The target is a prefoldin subunit from Theileria, or possibly one domain of it. The site lies mostly on helices, where acidic, polar and hydrophobic side chains sit close together, and takes in a little of a strand and a loop.

Target sequence: MTSVDAMKATMKRLEKERVTLLGQMEDVSQDSSEHRLVLKNLSKLPSDRKCYRIIGGVAVERTVEEVMPSLASHADMLDQLREKLKGHLDTLNTEINKLGESLQNTIKQQQSSN

The binder is a nanobody, starting from this sequence: QVQLQESGGGLVQAGGSLKLSCTASGLTFIPVAMGWFRQIARKKREFVASITANGVETNYLDSVKGRFIISRDDAKNTLYLQMNSLKPEDTAVYYCAAQLRLRDFYSPSSYDYWGQGTQVTVSS

Modelled complex:
């Protein structure tokens, strides 16, 4: 396997990783926004209003005051996760750009030798 | 390609302890939650424990609460299950699982990636 072939294989893997990472970031952002919207709507209801949660495939009756802390905790966790994913994305973009420059320079040198 | 690999299973006498590990490799995402499930031959996978990505929420099967401790080490991409005061009823294949979208923590169908399992056998 040549150096160019190895760099191309690595580039393809990194680009696939970037697509996966962007997809998760979008999903996490959507889930966080949905949690915060639900929290906003629940905050307008009486704290003893009945709600249902699914726990282990079984609907369990809860009140607004019982579910809101859990929803807030999950939304905070999703926001923290999004921040971690952004950091991973920034590192990956730097790696992709650096490898792309190395690949282009190597190809250019091989063409000049011909 | 994501791989979860369990280790630490084995044969132990009742009352003993084991610590299971699950190392994740090939992850390009960060699971929102991870869990341990167990399976006795020809039965459904049973929830054992779960932990969220930030470590704030842990959940346990009632029969293991107080005996099992789930934890994670983010720097090593490793999930642990410390199993104490083991009983013959804990004998099973133990599976590590990862959840990509926030879902019910208790159902196997809510988890997207699974390890191949490690056998835990508790003799009397």
């Amino acid at each position: 396997m040549t150096s160019v072939d190895a760099m191309k294989a690595t580039m393809k893997r990194l680009e696939k990783e970037r697509v996966t990472l962007l997809g998760q970031m979008e999903d996490v952002s959507q889930d966080s926004s949905e949690h915060r919207l639900v929290l906003k709507n629940l905050s307008k209801l009486p704290s003893d209003r009945k709600c249902y949660r699914i726990i282990g495939g079984v609907a369990v009756e809860r009140t607004v005051e019982e579910v809101m802390p859990s929803l807030a905790s999950h939304a905070d966790m999703l926001d923290q996760l999004r921040e971690k994913l952004k950091g991973h994305l920034d590192t990956l973009n730097t790696e992709i750009n650096k490898l792309g420059e190395s690949l282009q320079n190597t190809i250019k040198q091989q063409q000049s030798s011909n | 390609q994501v791989q979860l690999q369990e280790s630490g299973g084995g044969l132990v006498q009742a009352g003993g302890s084991l610590k299971l590990s699950c190392t994740a490799s090939g992850l390009t995402f960060i699971p929102v939650a991870m869990g341990w499930f167990r399976q006795i031959a020809r039965k459904k996978r049973e929830f054992v424990a779960s932990i969220t990505a930030n470590g704030v929420e842990t959940n346990y099967l009632d029969s293991v609460k107080g005996r099992f401790i789930i934890s994670r080490d983010d720097a090593k991409n490793t999930l642990y299950l410390q199993m104490n005061s083991l009983k013959p009823e804990d004998t099973a294949v133990y599976y590590c699982a990862a959840q990509l979208r926030l879902r019910d923590f208790y159902s196997p169908s809510s988890y997207d990636y699974w390890g191949q399992g490690t056998q835990v056998t508790v003799s009397s």

Numbering runs sequentially along each chain, with no antibody scheme. Structures and binding outcomes alike are computed, and nothing here is measured. Each mutant is made from and compared with the baseline, the best design so far, and changes always refer to the binder.

What does E57L do to the binder, whose CDR2 residue Glu57 hydrogen-bonds to target His74?

Prediction: The calculation strongly disfavors it and cannot place the binder reliably. Leucine cannot form that hydrogen bond, which may explain the loss.

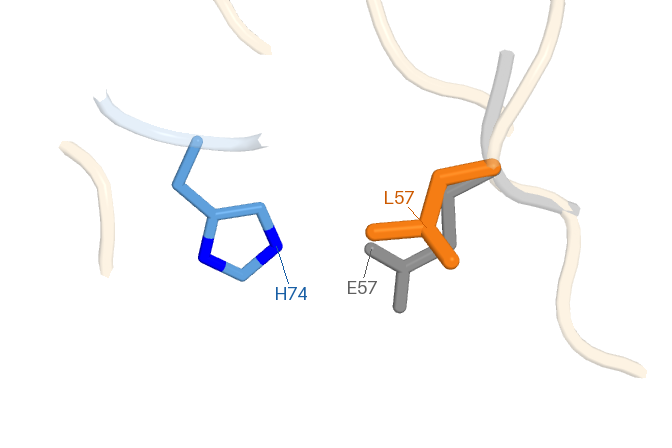
E57L beside target His74, with the old side chain gray, the new one orange and target residues blue. In every panel, a dashed line is a polar contact in that particular model; the discussion ignores those that don't recur across predictions.

How does L100Y fare in CDR3, where Leu100 only grazes target Gln24?

Prediction: It is predicted to strengthen binding and joins the baseline. Tyr100 rests against Gln24 and hydrogen-bonds to target Asp27, while binder Val32 gains target Met77. The longer, hydroxyl-tipped side chain probably suits this polar surface.

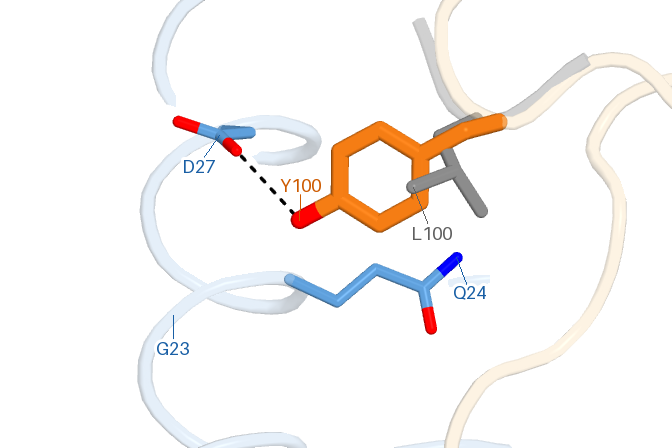
L100Y with target Gly23, Gln24 and Asp27.

What about T52I+R101N? In CDR2, Thr52 touches target Met77; in CDR3, Arg101 forms salt bridges with target Asp27 and Asp31.

Prediction: The pair is strongly disfavored. Ile52 keeps Met77, but Asn101 hardly reaches Asp27, and binder Tyr100 loses its hydrogen bond there. The missing salt bridges are the likelier cause, though neither change is isolated.

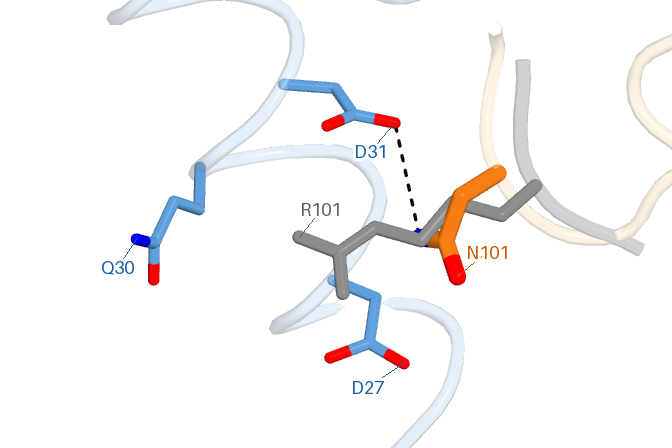
R101N with target Asp27, Gln30 and Asp31.

How does E57Y+R101K compare, replacing the binder's partners for target His74 and for Asp27 and Asp31?

Prediction: Binding is predicted to weaken sharply, with no dependable pose. Lysine keeps the charge but lacks arginine's broad hydrogen-bonding tip, and tyrosine removes an acid. Either could be responsible.

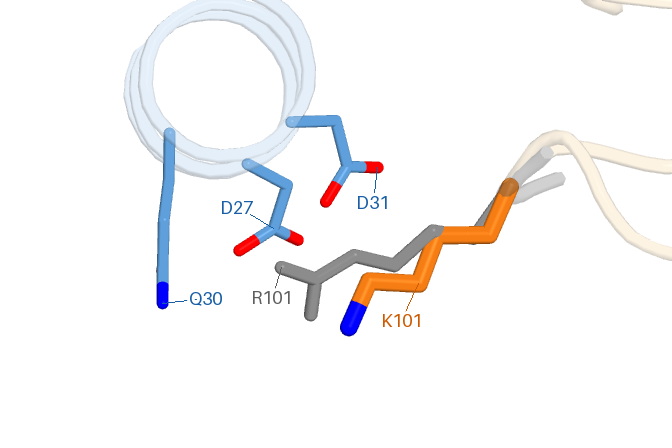
R101K with target Asp27, Gln30 and Asp31.

What follows from F29W+Y100T? Phe29 in CDR1 and Tyr100 both lie against target Gln24, and Tyr100 also bonds to Asp27.

Prediction: This mutant is heavily disfavored. Trp29 covers target Thr20 and Gln24, but Thr100 only brushes Gln24, and binder Thr28 leaves Thr20. Threonine seems too short to replace tyrosine, although the tryptophan may contribute.

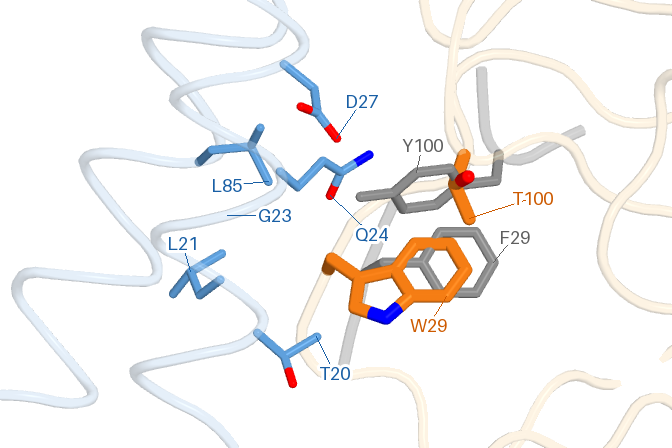
F29W+Y100T near target Thr20, Gln24 and Asp27.

What happens with N54W+R101N? Asn54 in CDR2 touches target Met77 and hydrogen-bonds to Gln80, while Arg101 pairs with the target aspartates.

Prediction: The calculation disfavors it by a wide margin and leaves the pose uncertain. Both changes remove polar partners for the target, so their effects cannot be separated.

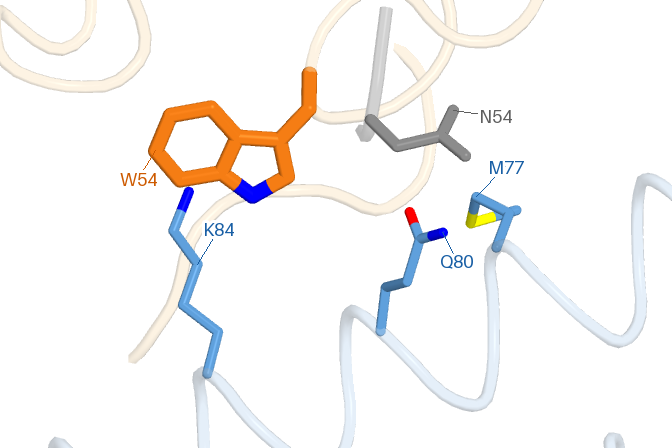
N54W with target Met77, Gln80 and Lys84.

And N54K alone, at the same contact with target Met77 and Gln80?

Prediction: It is predicted to weaken binding greatly, and no reliable pose emerges. A long cation may fit poorly where a compact amide sat, especially with target Lys84 nearby.

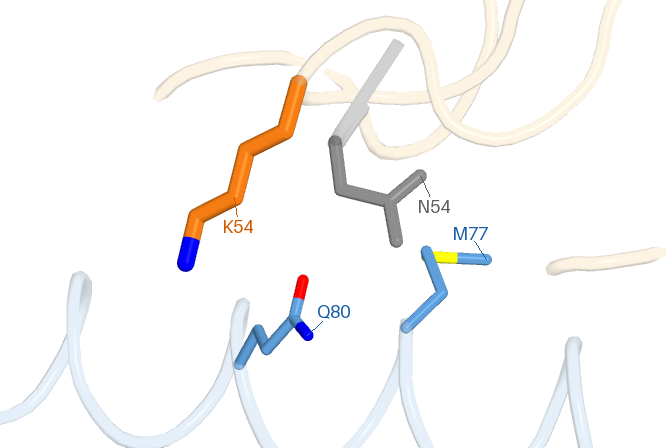
N54K with target Met77 and Gln80.

What is the effect of T28D in CDR1, where Thr28 lies against target Thr20?

Prediction: It is strongly disfavored, with the binder's placement in doubt. Repulsion from nearby target Glu17 is one possible reason.

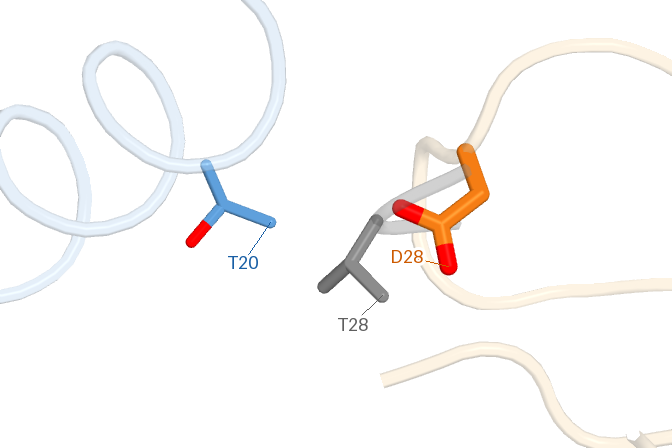
T28D beside target Thr20.

How does L102Q do in CDR3, where Leu102 nestles against target His74 and Leu78?

Prediction: Binding is predicted to weaken severely, without a trustworthy pose. A polar amide probably cannot replace leucine's hydrophobic packing.

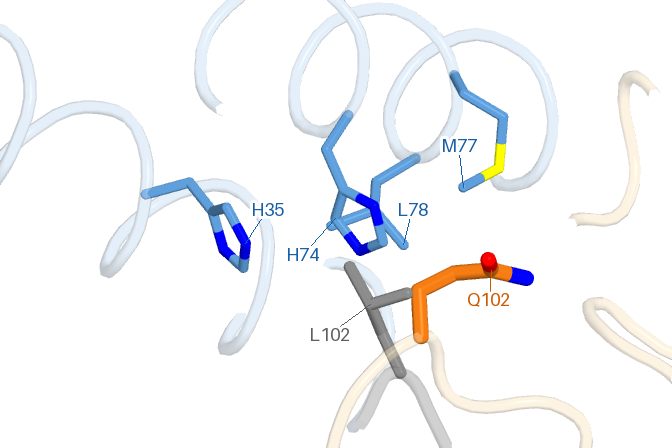
L102Q with target His35, His74, Met77 and Leu78.

What about F29Y+Y100S, which replaces both rings on target Gln24, including the one bonded to Asp27?

Prediction: The calculation strongly disfavors the pair. Tyr29 keeps Gln24, but Ser100 makes no lasting contact. Binder Val32 and Thr52 lose target Met77, and new backbone hydrogen bonds elsewhere do not compensate. A small residue at 100 is again suspect, though not isolated.

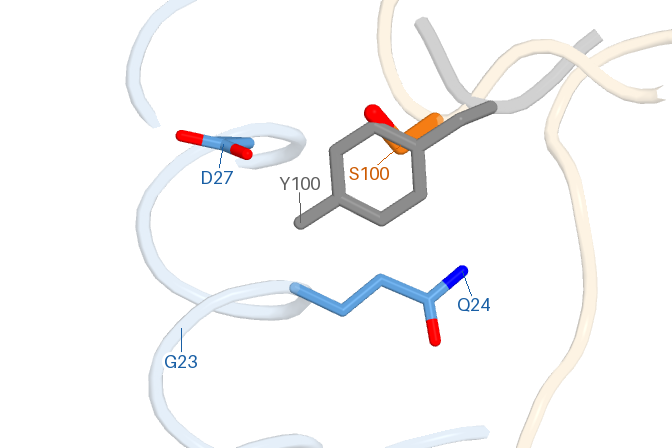
Y100S with target Gly23, Gln24 and Asp27.

How does T28Q+E57T fare, with Thr28 on target Thr20 and Glu57 bonded to target His74?

Prediction: It is predicted to weaken binding greatly and yields no settled pose. Given E57L, losing the glutamate is a plausible cause, but Gln28 may share the blame.

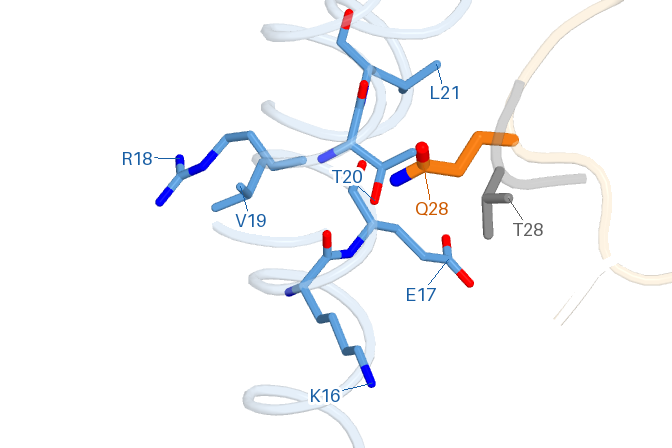
T28Q near target Glu17, Thr20 and Leu21.

What comes of F29N+A53F? Phe29 rests on target Gln24, and Ala53 in CDR2 scarcely meets target Met77.

Prediction: The calculation favors it, and both changes join L100Y in the baseline. Phe53 spreads over target Met77, Gln80, Leu81 and Lys84, while Asn29 touches Thr20 and Gln24. Binder Thr28 trades Thr20 for a backbone hydrogen bond to target His88, and binder Asp74 loses its salt bridge to Lys84. Covering a largely hydrophobic patch with a ring could explain the gain, but neither change is tried alone.

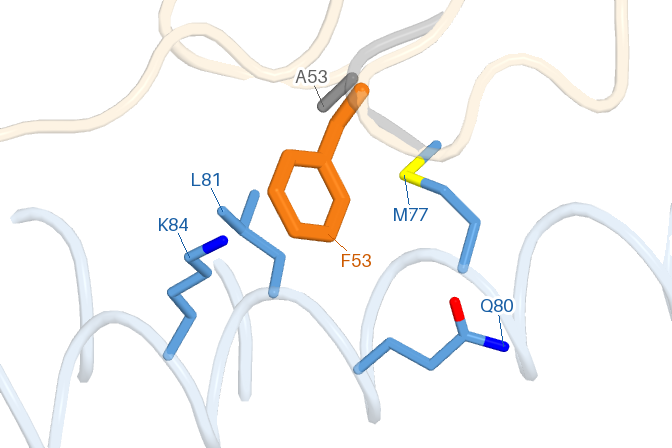
A53F with target Met77, Gln80, Leu81 and Lys84.

What does I30Y do in CDR1? Ile30 contacts target Leu81, Lys84, Leu85 and His88, and its backbone bonds to Gln24.

Prediction: It is predicted to weaken binding. Tyr30 keeps these contacts except Leu81, while binder Tyr100 loses its backbone bond to Gln24 and Arg101 packs less against target Asp31. A compact, branched side chain seems to fit this hollow better.

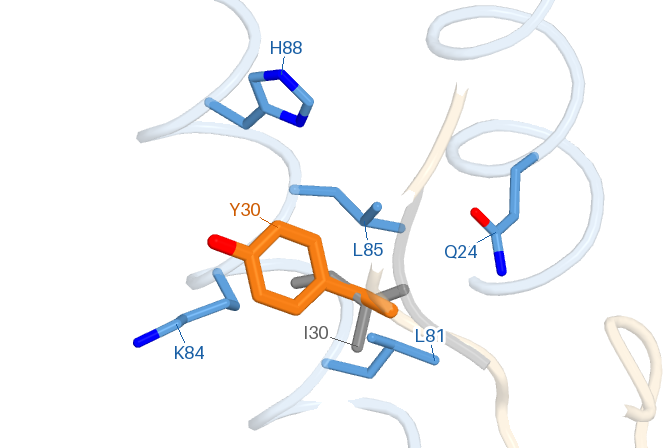
I30Y with target Gln24, Leu81, Lys84, Leu85 and His88.

How does F53A+R101K compare, given Phe53 on the target's Met77 patch and Arg101 on its aspartates?

Prediction: The pair is heavily disfavored, with no credible pose. Alanine at 53 is tolerated in earlier baselines, which casts suspicion on lysine, although losing the ring may also matter.

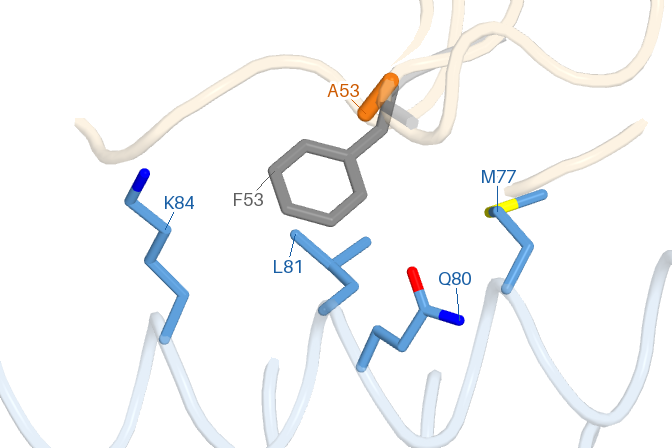
F53A with target Met77, Gln80, Leu81 and Lys84.

What about R101W alone, at the salt bridges to target Asp27 and Asp31?

Prediction: Binding is predicted to weaken sharply. The binder shifts, placing Trp101 on target Thr20, Gly23, Gln24 and Asp27, and CDR1 loses contacts. New packing apparently cannot replace arginine's pairing with the acids.

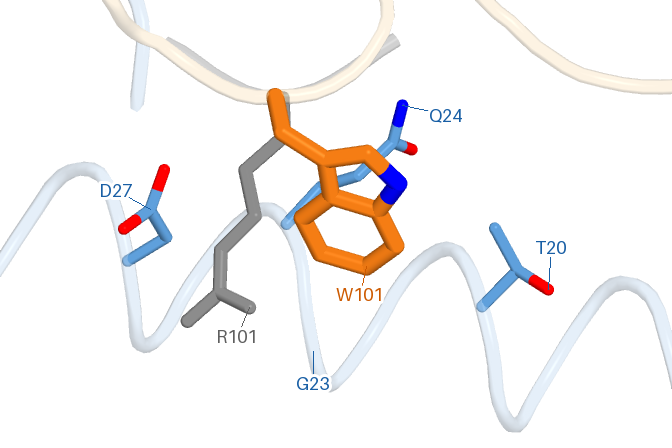
R101W with target Thr20, Gly23, Gln24 and Asp27.

What happens with F53Y+Y106E? Phe53 covers target Met77, Gln80, Leu81 and Lys84, and Tyr106 in CDR3 leans on target Ile55.

Prediction: Predicted binding is about unchanged, so the baseline stands. Tyr53 keeps all but Lys84, Glu106 only skims target Ile55 and Gly56, and binder Val56 gains target Ser73 and Met77. Either ring may serve at 53, and the Ile55 contact looks dispensable, unless the effects cancel.

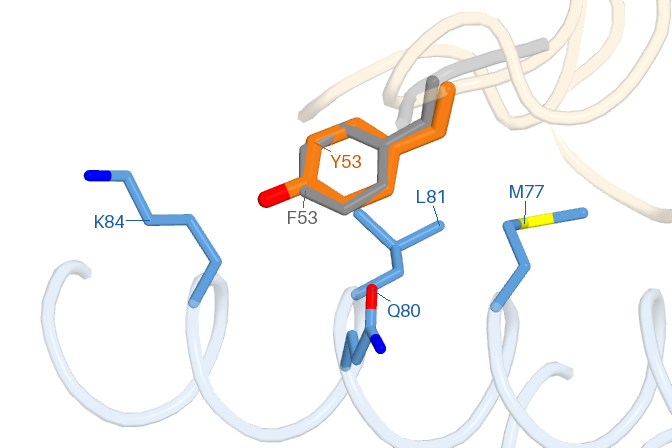
F53Y with target Met77, Gln80, Leu81 and Lys84.

How does T28Q fare alone? Thr28 now hydrogen-bonds to target Glu17, touches Leu21 and bonds through its backbone to His88.

Prediction: The calculation neither favors nor disfavors it, and Thr28 stays. Gln28 keeps only the backbone bond, while binder Asn29 gains one to target Thr20's backbone. Threonine's side-chain contacts seem replaceable, pointing to E57T in the earlier pair, though that baseline differs.

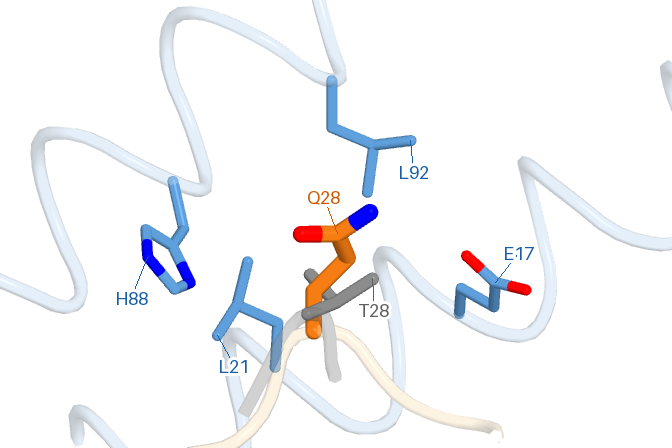
T28Q with target Glu17, Leu21, His88 and Leu92.

What follows from L102M+D104L in CDR3? Leu102 contacts target His74 and Leu78, and Asp104 hydrogen-bonds to the backbone of target Gly56.

Prediction: It is predicted to weaken binding. Met102 keeps His74 but exchanges Leu78 for Met77, and Leu104 only grazes target Ile54 and Gly56. Either the altered packing or the lost hydrogen bond could account for this.

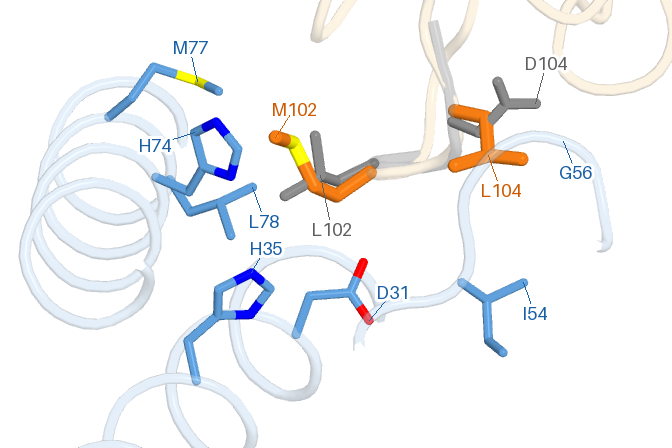
L102M+D104L near target Gly56, His74, Met77 and Leu78.

The best design overall carries F29N+A53F+L100Y. It is predicted to bind more strongly than the start, with a confidently modelled interface.

Final sequence: QVQLQESGGGLVQAGGSLKLSCTASGLTNIPVAMGWFRQIARKKREFVASITFNGVETNYLDSVKGRFIISRDDAKNTLYLQMNSLKPEDTAVYYCAAQYRLRDFYSPSSYDYWGQGTQVTVSS

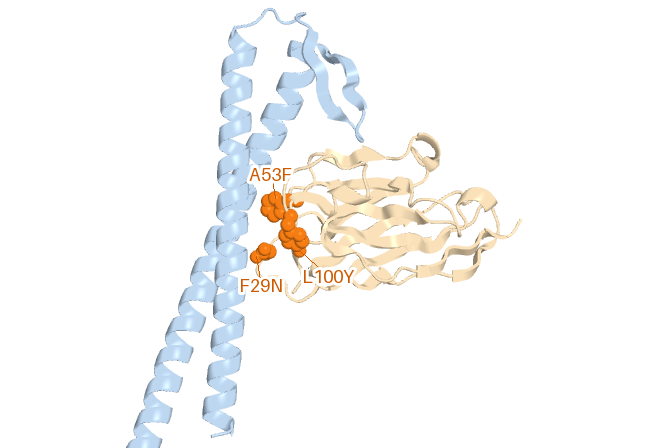
The final complex, with the target pale blue, the binder pale orange and the side chains that differ from the start as orange spheres.

What does this target want from a binder? The predictions favor hydrophobic cover for its Met77, Leu78, Leu81 and Leu85, from a branched Ile30, a Leu102 and probably an aromatic ring at binder position 53. Around that core they favor specific polar partners: Arg101 for target Asp27 and Asp31, Glu57 for His74, Asn54 for Gln80, and possibly Asp104 for the Gly56 backbone. Tyrosine at binder position 100 suits the surface near target Gln24, while positions 28 and 106 appear more forgiving.

They disfavor aspartate at binder position 28, tyrosine at 30, lysine at 54 and glutamine at 102. Every mutant that replaces Arg101 or Glu57, or shrinks Tyr100, is also strongly disfavored, though most of these carry a second change.